The starting design was a 123-residue nanobody modelled against a PqqD family protein from Eubacterium, which it met mainly through CDR2 and CDR3. All structures and effects reported here came from computational prediction, not measurement.

Target sequence: MKIKQGFILRNVAGNNVVVPVGEATIDFNGMMSLNETGAFLFEKMIEGTTKEQLIEQLMSQYEIDADTAKNDVEEFIEKVKKENLFE

Starting binder sequence: EVQLVESGGGLVQPGRSLTLSCAASGFTISNNNMGWYRQAPGKQRELVAAILVDLPFYADSVKGRFTISRDNAKNSIYLQMNSLRPEDTALYYCAKSDIDTGGMMSRPPPDYWGQGTQVTVSS

The two are predicted to dock like this:
């Protein structure tokens, strides 16, 4: 799982936003906002990762159980798919 | 009371330029995602350009021809439209969205719209 080239994460007024740069601006319907958990996961997806690695990384970063981490990761992956942001 | 008032529309020939203005009141534009949308007859409203702080982005159809900007002192945003084409004919709306939604990933919809200003590109 890897995010399309041309999308970056910026902190704007204390908020994490996904922004297109260069030629990547396709059907982008305004800013996408990420909370702290979403920004953490998105940064890993920019580099390229797997679902299993994301779950482990979320558990390592936060004190949460495996079921909670899995549910959060799966929810986030579905949102990224819905926005057509995967390579 | 939040208000957005667009101006600067009109009838122009293809290849010419227009500048749209949107004056905001009831909130400070600096902490908001501001955008220009347009709706052509028989079509859905589409995003043209948006700006958050100093970071602009554009629809592919206007990239290189349109420039969004902001003036915080006047609490206003602008859309410079160059090399206008008949396909740019539409009612142009200014809109604002909040940037904080609290979710892992979300795209907040505009919560306030202006009345729109008509741009007609015709010979």
């Amino acid at each position: 799982m890897k995010i399309k080239q041309g999308f970056i994460l910026r902190n704007v007024a204390g908020n994490n936003v996904v922004v297109p740069v260069g030629e990547a601006t396709i059907d982008f319907n305004g800013m996408m906002s990420l909370n702290e958990t979403g920004a953490f996961l998105f940064e890993k997806m920019i580099e390229g990762t797997t679902k299993e690695q994301l779950i482990e990384q979320l558990m390592s970063q936060y004190e949460i159980d495996a079921d909670t981490a899995k549910n959060d990761v799966e929810e986030f992956i579905e949102k990224v798919k819905k926005e057509n942001l995967f390579e | 009371e939040v208000q957005l008032v667009e101006s600067g529309g009109g009838l122009v020939q293809p290849g010419r330029s227009l500048t749209l203005s949107c004056a905001a009141s009831g909130f400070t534009i600096s902490n908001n995602n501001m955008g220009w949308y347009r709706q052509a007859p028989g079509k859905q409203r589409e995003l043209v350009a948006a700006i958050l702080v100093d970071l602009p982005f554009y629809a592919d159809s206007v990239k290189g021809r349109f420039t969004i900007s902001r003036d915080n002192a006047k609490n206003s945003i602008y859309l410079q439209m160059n090399s206008l084409r008949p396909e740019d004919t539409a009612l142009y709306y200014c809109a604002k969205s909040d940037i904080d939604t609290g979710g892992m990933m979300s795209r907040p919809p505009p919560d306030y719209w202006g009345q729109g200003t008509q741009v007609t590109v015709s010979s």

Numbering is sequential along each chain and follows no antibody scheme. CDR3 ran alongside target Ser33 and Asn35, pairing with their backbone. Binder Met104 lay against helical target residues Thr37, Gly38, Asp72, Glu75 and Phe76, while binder Met105 occupied a largely hydrophobic pocket around target Met32, Leu34, Phe76 and Val80. Binder Arg107 formed a salt bridge with target Glu83, and CDR2 covered target Val12, Val17, Pro20 and Met31. Each candidate was compared with the reference, the best design up to that point.

## Candidate 1

Binding was assessed for p.Asp98Glu, p.Pro108Phe and p.Asp111Gln together; the variant was predicted to bind more strongly than the starting design and became the reference. Binder Pro108 had only grazed the target, whereas Phe108 lay against target Val17, Met31, Met32 and Ser33 and paired with the Met31 backbone. The other positions made no lasting contact before or after, so Phe108 was a plausible contributor, although it was not tested alone.

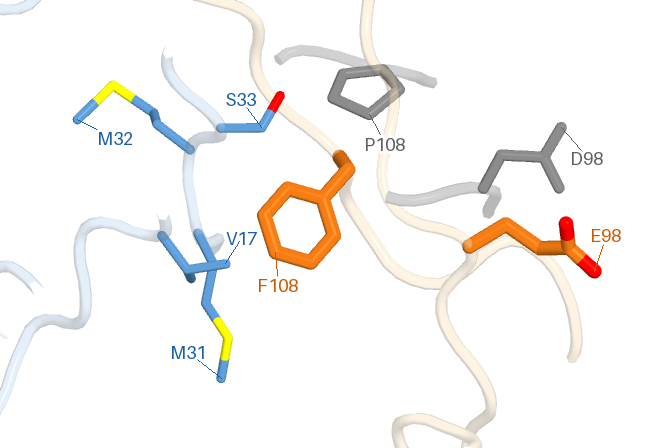
Replacements p.Pro108Phe and p.Asp98Glu (old side chains gray, new ones orange) with target Val17, Met31, Met32 and Ser33 (blue). The close-ups each come from a single predicted structure, whose polar contacts are dashed; a bond that most other predictions lack is treated as absent in the text.

## Candidate 2

Consider p.Pro56Thr, p.Met105Leu and p.Phe108Pro, which together improved predicted binding and were carried forward. Binder Leu105 stayed in the hydrophobic pocket without reaching target Phe42 and Leu85, as methionine had. The restored proline touched only target Met31, and binder position 56 remained out of steady contact. The pose shifted, bringing binder Leu55 onto target Val19 and binder Asp54 into a salt bridge with target Arg10. No single replacement could be credited.

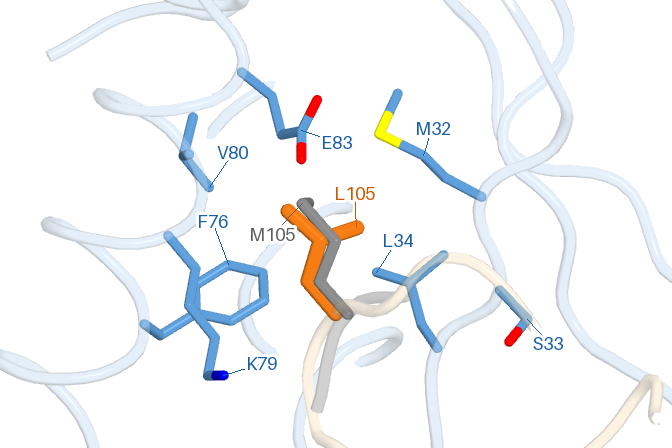
Replacement p.Met105Leu with target Met32, Leu34, Phe76, Lys79 and Val80.

## Candidate 3

The p.Met104Asp variant showed greatly reduced predicted binding and could not be placed reliably on the target. Methionine had rested against target Phe76 and the acidic Asp72 and Glu75. A short carboxylate would probably forfeit that packing and be repelled by the acids.

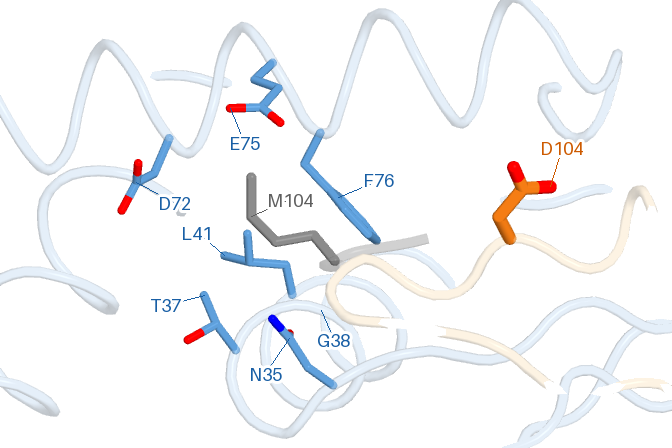
Replacement p.Met104Asp, overlaid on the reference pose, with target Thr37, Asp72, Glu75 and Phe76.

## Candidate 4

Predicted binding with p.Asp100Gln, p.Gly102Tyr and p.Pro108Trp worsened sharply. Binder Trp108 extended proline's contact with target Met31 to Met32 and Ser33, and binder Gln100 gained a backbone hydrogen bond to that serine. However, binder Tyr102 lost glycine's bond to target Asn35, the pose shifted, and binder Ile99 and Arg107 also lost hydrogen bonds. The added bulk may have displaced the loop.

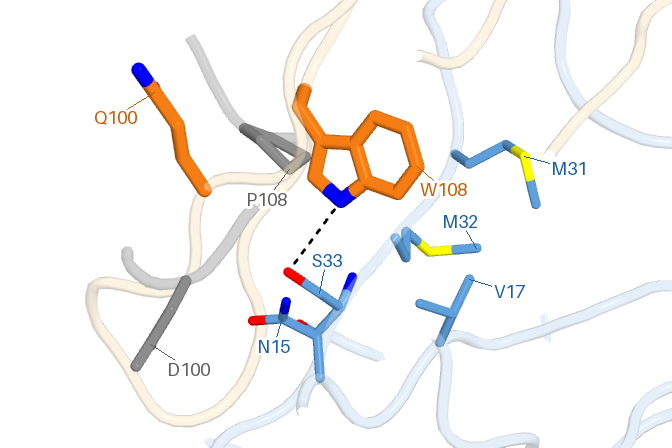
Replacements p.Pro108Trp and p.Asp100Gln with target Asn15, Met31, Met32 and Ser33.

## Candidate 5

With p.Phe57Tyr, p.Met104Ser and p.Ser106Val, the binder's predicted hold on the target was much weaker. The original residues had contacted target Phe28, Gly30 and Met31, the helices, and the Ser33 backbone, respectively. No dependable pose emerged, so loss of methionine's packing was only a likely cause, suggested by candidate 3.

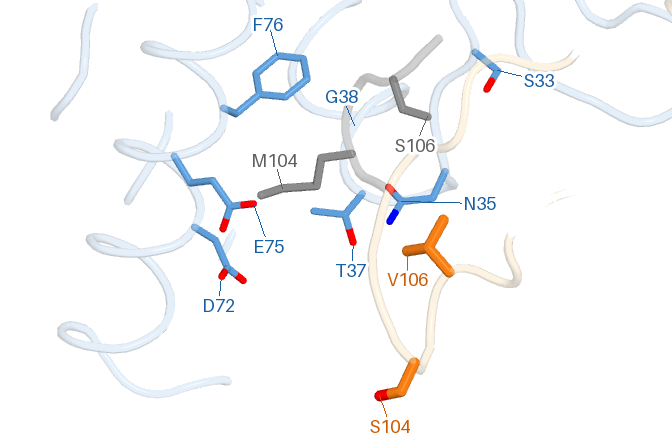
Replacements p.Met104Ser and p.Ser106Val, overlaid on the reference pose, with target Ser33, Asn35 and Phe76.

## Candidate 6

When p.Leu105Trp was assessed, the variant was predicted to bind less strongly than the reference. Tryptophan kept all of leucine's partners and added target Val18, Phe42, Glu83 and Leu85. Broader contact thus brought no benefit, perhaps because the rigid indole crowded a pocket that leucine already fitted.

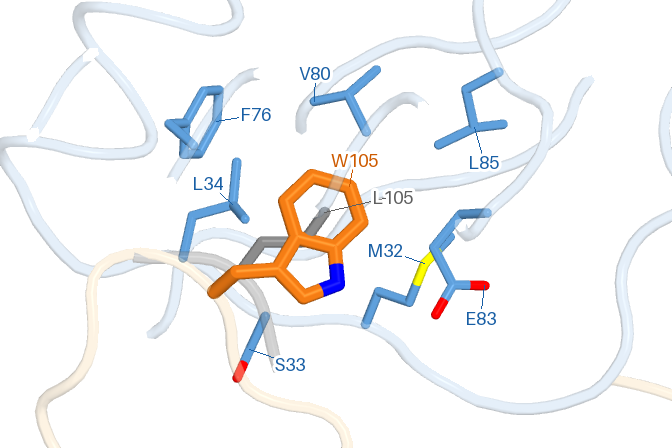
Replacement p.Leu105Trp with target Met32, Leu34, Phe76, Val80 and Leu85.

## Candidate 7

Next came p.Met104Arg, which greatly worsened predicted binding and left the pose uncertain. Nearby target Asp72 and Glu75 might seem to invite a positive charge, but methionine had also covered target Thr37, Gly38 and Phe76. With both charges faring poorly, the site appeared to favor nonpolar packing.

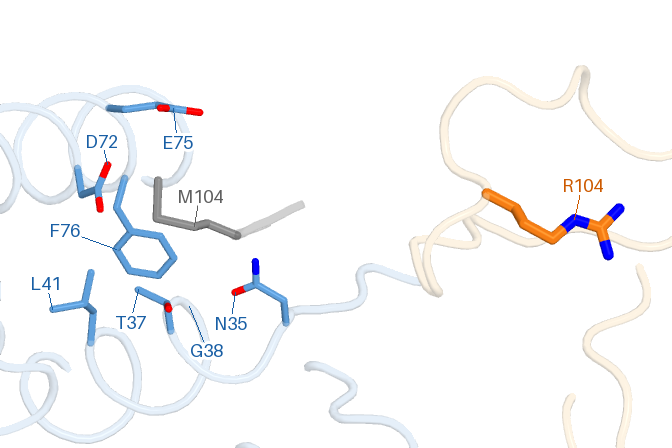
Replacement p.Met104Arg, overlaid on the reference pose, with target Thr37, Asp72, Glu75 and Phe76.

## Candidate 8

The p.Asn33Leu variant showed greatly improved predicted binding and became the reference. This CDR1 residue had rested on target Met31 as asparagine, yet only brushed it as leucine. Elsewhere, framework Asp60 reached target Ile26, framework Lys63 bonded to the backbone of target Gly22, and binder Phe57 exchanged target Phe28 for Asn29. Leucine's own contacts did not explain the gain; it may have acted indirectly on how the binder sat.

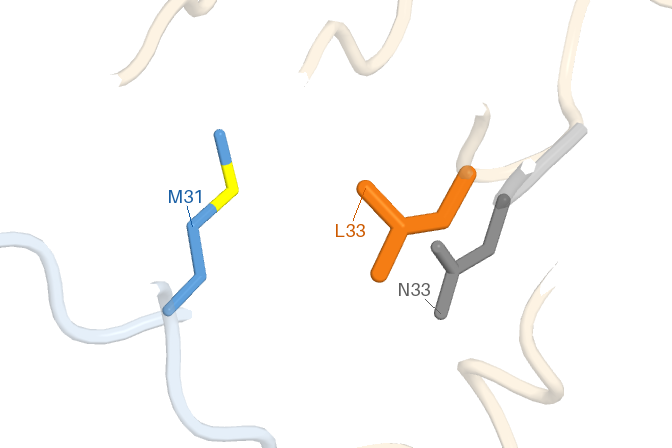
Replacement p.Asn33Leu with target Met31.

## Candidate 9

Computed binding with p.Ser106Tyr, p.Arg107Lys and p.Pro108Val worsened substantially. Binder Tyr106 kept the backbone pairing with target Ser33 but lacked serine's additional hydrogen bond, and binder Lys107 did not reproduce arginine's salt bridge with target Glu83. These losses may have outweighed a new backbone bond from binder Val108 to target Met31.

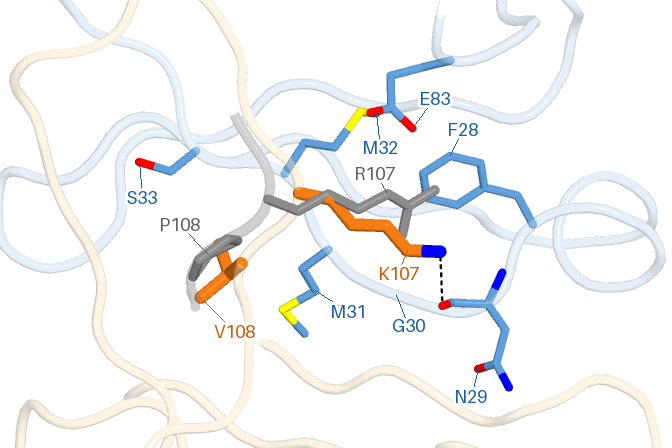
Replacements p.Arg107Lys and p.Pro108Val with target Phe28, Met31, Met32 and Glu83.

## Candidate 10

With p.Gly103Pro, p.Met104Ser and p.Ser106Val, the modelled hold on the target was far weaker, and no reliable pose was obtained. In the reference, this stretch had bonded to target Asn35 and Ser33 and covered the helices. Proline restricts the backbone, serine is short and valine lacks a hydroxyl, so each could have contributed.

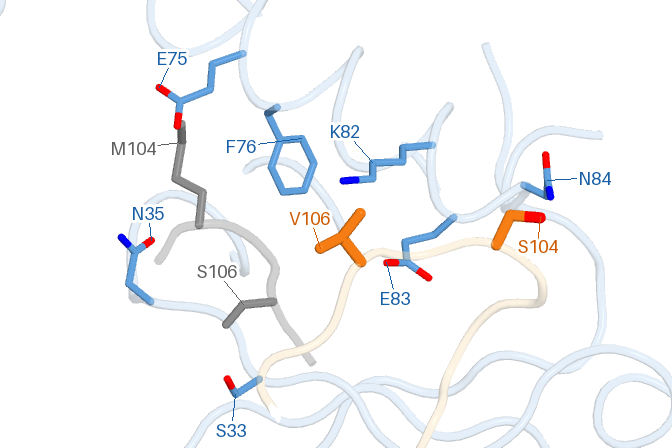
Replacements p.Met104Ser and p.Ser106Val, overlaid on the reference pose, with target Ser33, Asn35, Glu75 and Phe76.

## Candidate 11

Binding was assessed for p.Leu55Ile, and was predicted to be weaker than that of the reference. In CDR2, leucine had spanned target Val12, Val17 and Val19, whereas isoleucine missed Val17. Since the two are similarly hydrophobic, the position of the branch probably mattered on this strand surface.

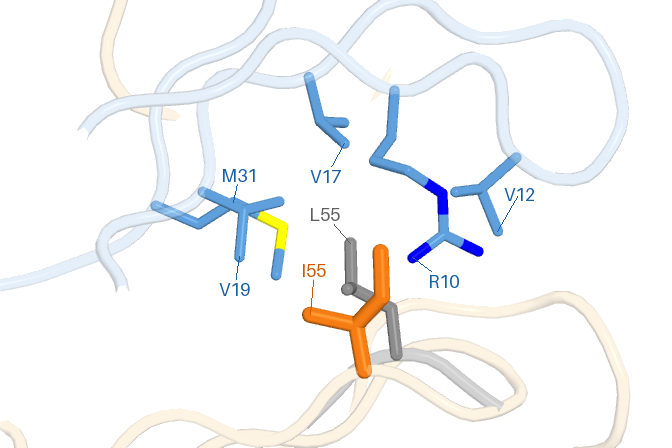
Replacement p.Leu55Ile with target Val12, Val17 and Val19.

## Candidate 12

Consider p.Leu55Phe, p.Gly102Thr and p.Met104Tyr, which together made predicted binding much worse. Binder Tyr104 retained methionine's partners and added a hydrogen bond to target Asp72. However, binder Phe55 missed target Val17, and binder Thr102 lost the backbone bond to target Asn35. Both losses echoed earlier candidates, although their effects could not be separated from that of tyrosine.

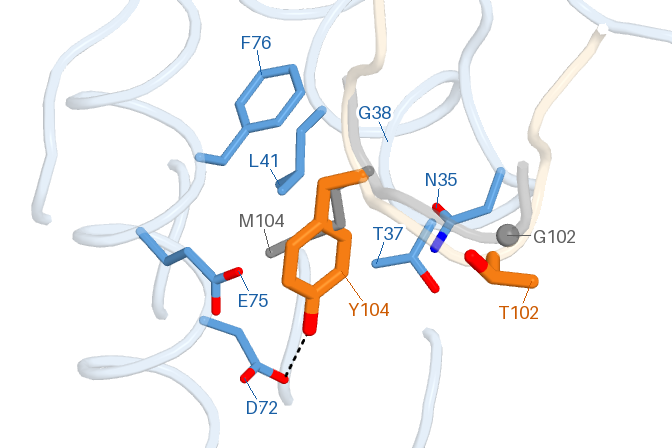
Replacements p.Met104Tyr and p.Gly102Thr with target Asn35, Asp72, Glu75 and Phe76.

## Candidate 13

The variant carrying p.Met104Asn, p.Leu105Gln and p.Ser106Val showed sharply reduced predicted binding. Backbone pairing with target Ser33 passed from binder position 106 to 105, and binder Asn104 moved onto target Leu34 and Lys79, formerly leucine's partners. The loop appeared to have slipped by one residue, possibly because its hydrophobic anchors had become polar.

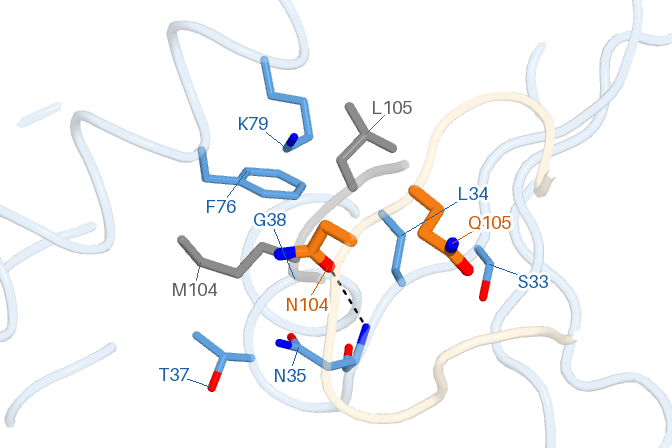
Replacements p.Met104Asn and p.Leu105Gln with target Ser33, Leu34, Asn35, Phe76 and Lys79.

## Candidate 14

Predicted binding with p.Phe57Trp worsened greatly. The larger CDR2 ring kept target Pro20, Gly30 and Met31, traded Asn29 for Phe28 and bonded to the Gly30 backbone. Meanwhile, framework Asp60 left target Ile26 and framework Lys63 changed hydrogen-bond partners, suggesting that accommodating the indole disturbed the adjoining interface.

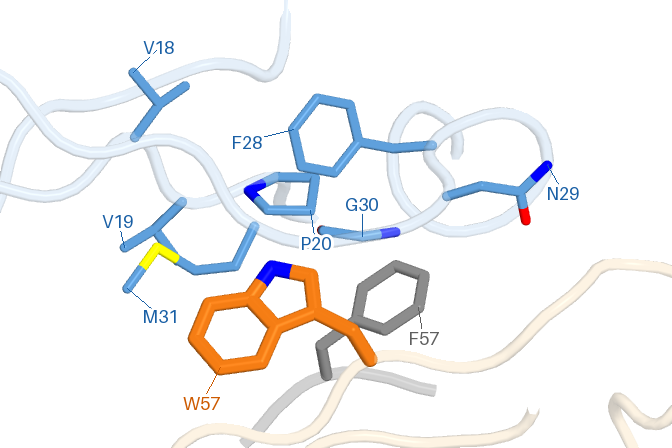
Replacement p.Phe57Trp with target Pro20, Phe28, Asn29, Gly30 and Met31.

## Candidate 15

With p.Leu52Val, p.Ile99Thr and p.Gly103Val, the binder's computed hold was much weaker. Binder position 52 moved from target Val12 to Asn15 and Val17, and binder Thr99 lost isoleucine's contacts with target Asn15 and Ser33. Binder Val103 lay on target Met32 and Glu83 instead of pairing with Asn35, which implied a considerable rearrangement of CDR3.

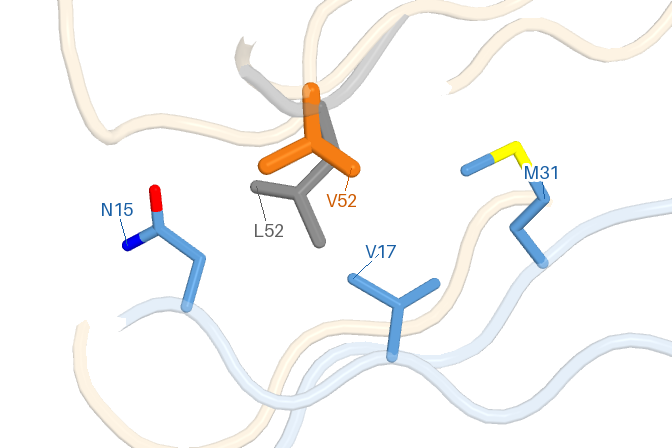
Replacement p.Leu52Val, with the reference binder overlaid on the new pose, and target Asn15, Val17 and Met31.

## Candidate 16

When p.Leu33Phe, p.Gly102Thr and p.Gly103Thr were assessed together, the variant was predicted to bind far less strongly. Binder Phe33 touched target Met31 more fully than leucine had. Binder Thr103 preserved the pairing with target Asn35, but binder Thr102 lost its bond there, and binder Ile99 and Thr101 lost theirs to target Ser33. Branched residues may have hindered a loop shape accessible to glycine.

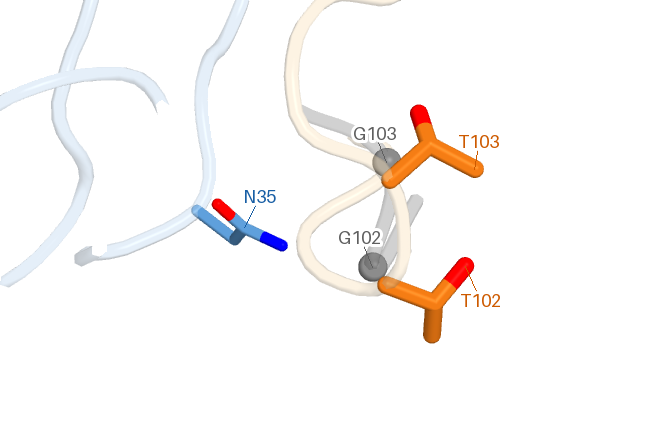
Replacements p.Gly103Thr and p.Gly102Thr with target Asn35.

## Candidate 17

Next came p.Phe57Met, p.Met104Leu and p.Leu105Ile, which together greatly weakened predicted binding. Binder Met57 exchanged target Asn29 for Phe28, binder Leu104 no longer reached target Gly38, and binder Ile105 missed target Val80. All remained nonpolar, suggesting that shape mattered as well as hydrophobicity at one or more of these sites.

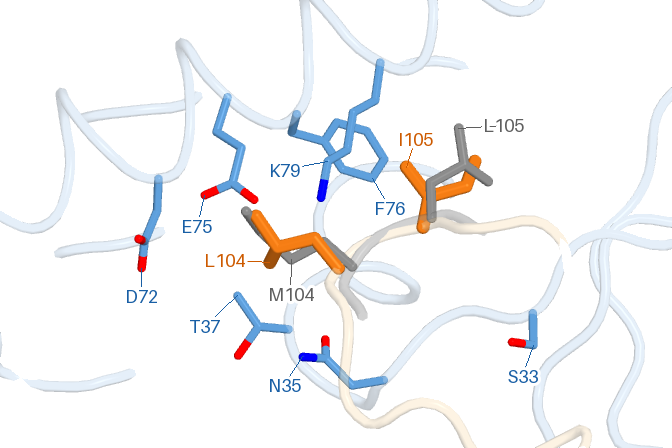
Replacements p.Met104Leu and p.Leu105Ile with target Thr37, Asp72, Phe76 and Lys79.

## Candidate 18

The variant carrying p.Ser106Phe, p.Arg107Asn and p.Pro108Leu showed much lower predicted binding. Binder Phe106 kept only the backbone pairing with target Ser33. Binder Asn107 lost target Phe28 and Asn29 and made a hydrogen bond to Glu83 in place of the salt bridge. As in candidate 9, new pairing between binder position 108 and target Met31 apparently did not compensate.

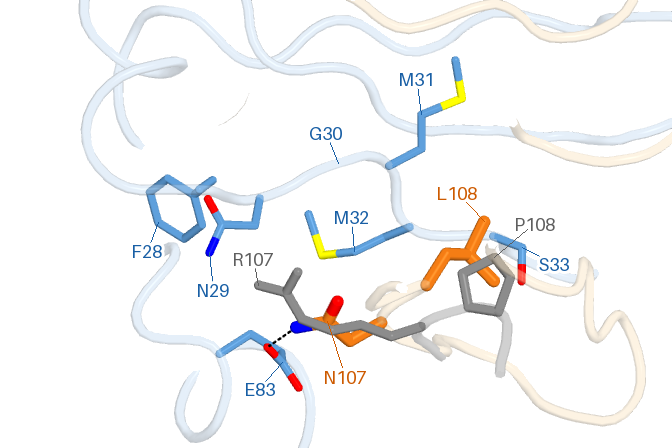
Replacements p.Arg107Asn and p.Pro108Leu with target Phe28, Asn29, Met31 and Glu83.

## Candidate 19

Modelled binding with p.Leu52Tyr, p.Val53Leu and p.Ser106Asp worsened sharply. Both CDR2 residues stayed on target Val12, and the tyrosine added contacts with target Met31 and Asn15. Binder Asp106 traded serine's additional bond to target Ser33 for a salt bridge with target Lys79. Contacts with target Ala13, Thr25 and Ile26 disappeared elsewhere, but these mixed changes did not clearly explain so large a decline.

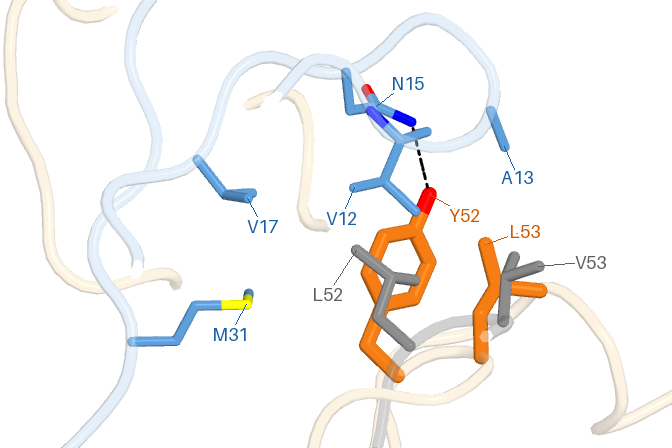
Replacements p.Leu52Tyr and p.Val53Leu with target Val12, Ala13, Asn15 and Met31.

## Final design and target preferences

Candidate 8 was the best design overall, with much stronger predicted binding than the start and a confidently modelled interface. It carried p.Asn33Leu, p.Pro56Thr, p.Asp98Glu, p.Met105Leu and p.Asp111Gln, position 108 having returned to proline.

Final binder sequence: EVQLVESGGGLVQPGRSLTLSCAASGFTISNNLMGWYRQAPGKQRELVAAILVDLTFYADSVKGRFTISRDNAKNSIYLQMNSLRPEDTALYYCAKSEIDTGGMLSRPPPQYWGQGTQVTVSS

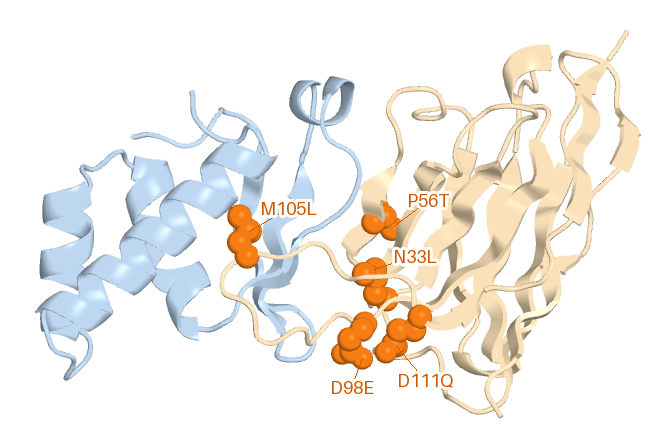
The final complex, with the target pale blue, the binder pale orange and side chains differing from the start as orange spheres.

The predictions favored a CDR3 that paired with the backbone of target Ser33 and Asn35 while anchoring nonpolar side chains against the helices. On the binder, this meant flexible methionine at 104 and leucine at 105. Around them, the favored binder kept Ile99, glycines at 102 and 103, a small hydrogen-bonding serine at 106 and an arginine at 107 that reached target Glu83, although these positions were changed only in combinations.

Outside CDR3, the predictions favored binder Leu52, Val53 and Leu55 over the target's strand valines, and binder Phe57 against target Pro20, Gly30 and Met31, with framework Asp60 and Lys63 in contact alongside. Leucine at binder position 33 gave the only gain traceable to a single replacement, despite making little direct contact.

On the binder, the predictions argued against either charge at 104, tryptophan at 57 or 105, and isoleucine at 55, and more tentatively against polar anchors or loss of the CDR3 glycines. They generally favored side chains that fitted while preserving the loop's hydrogen bonds over larger ones that simply touched more of the target.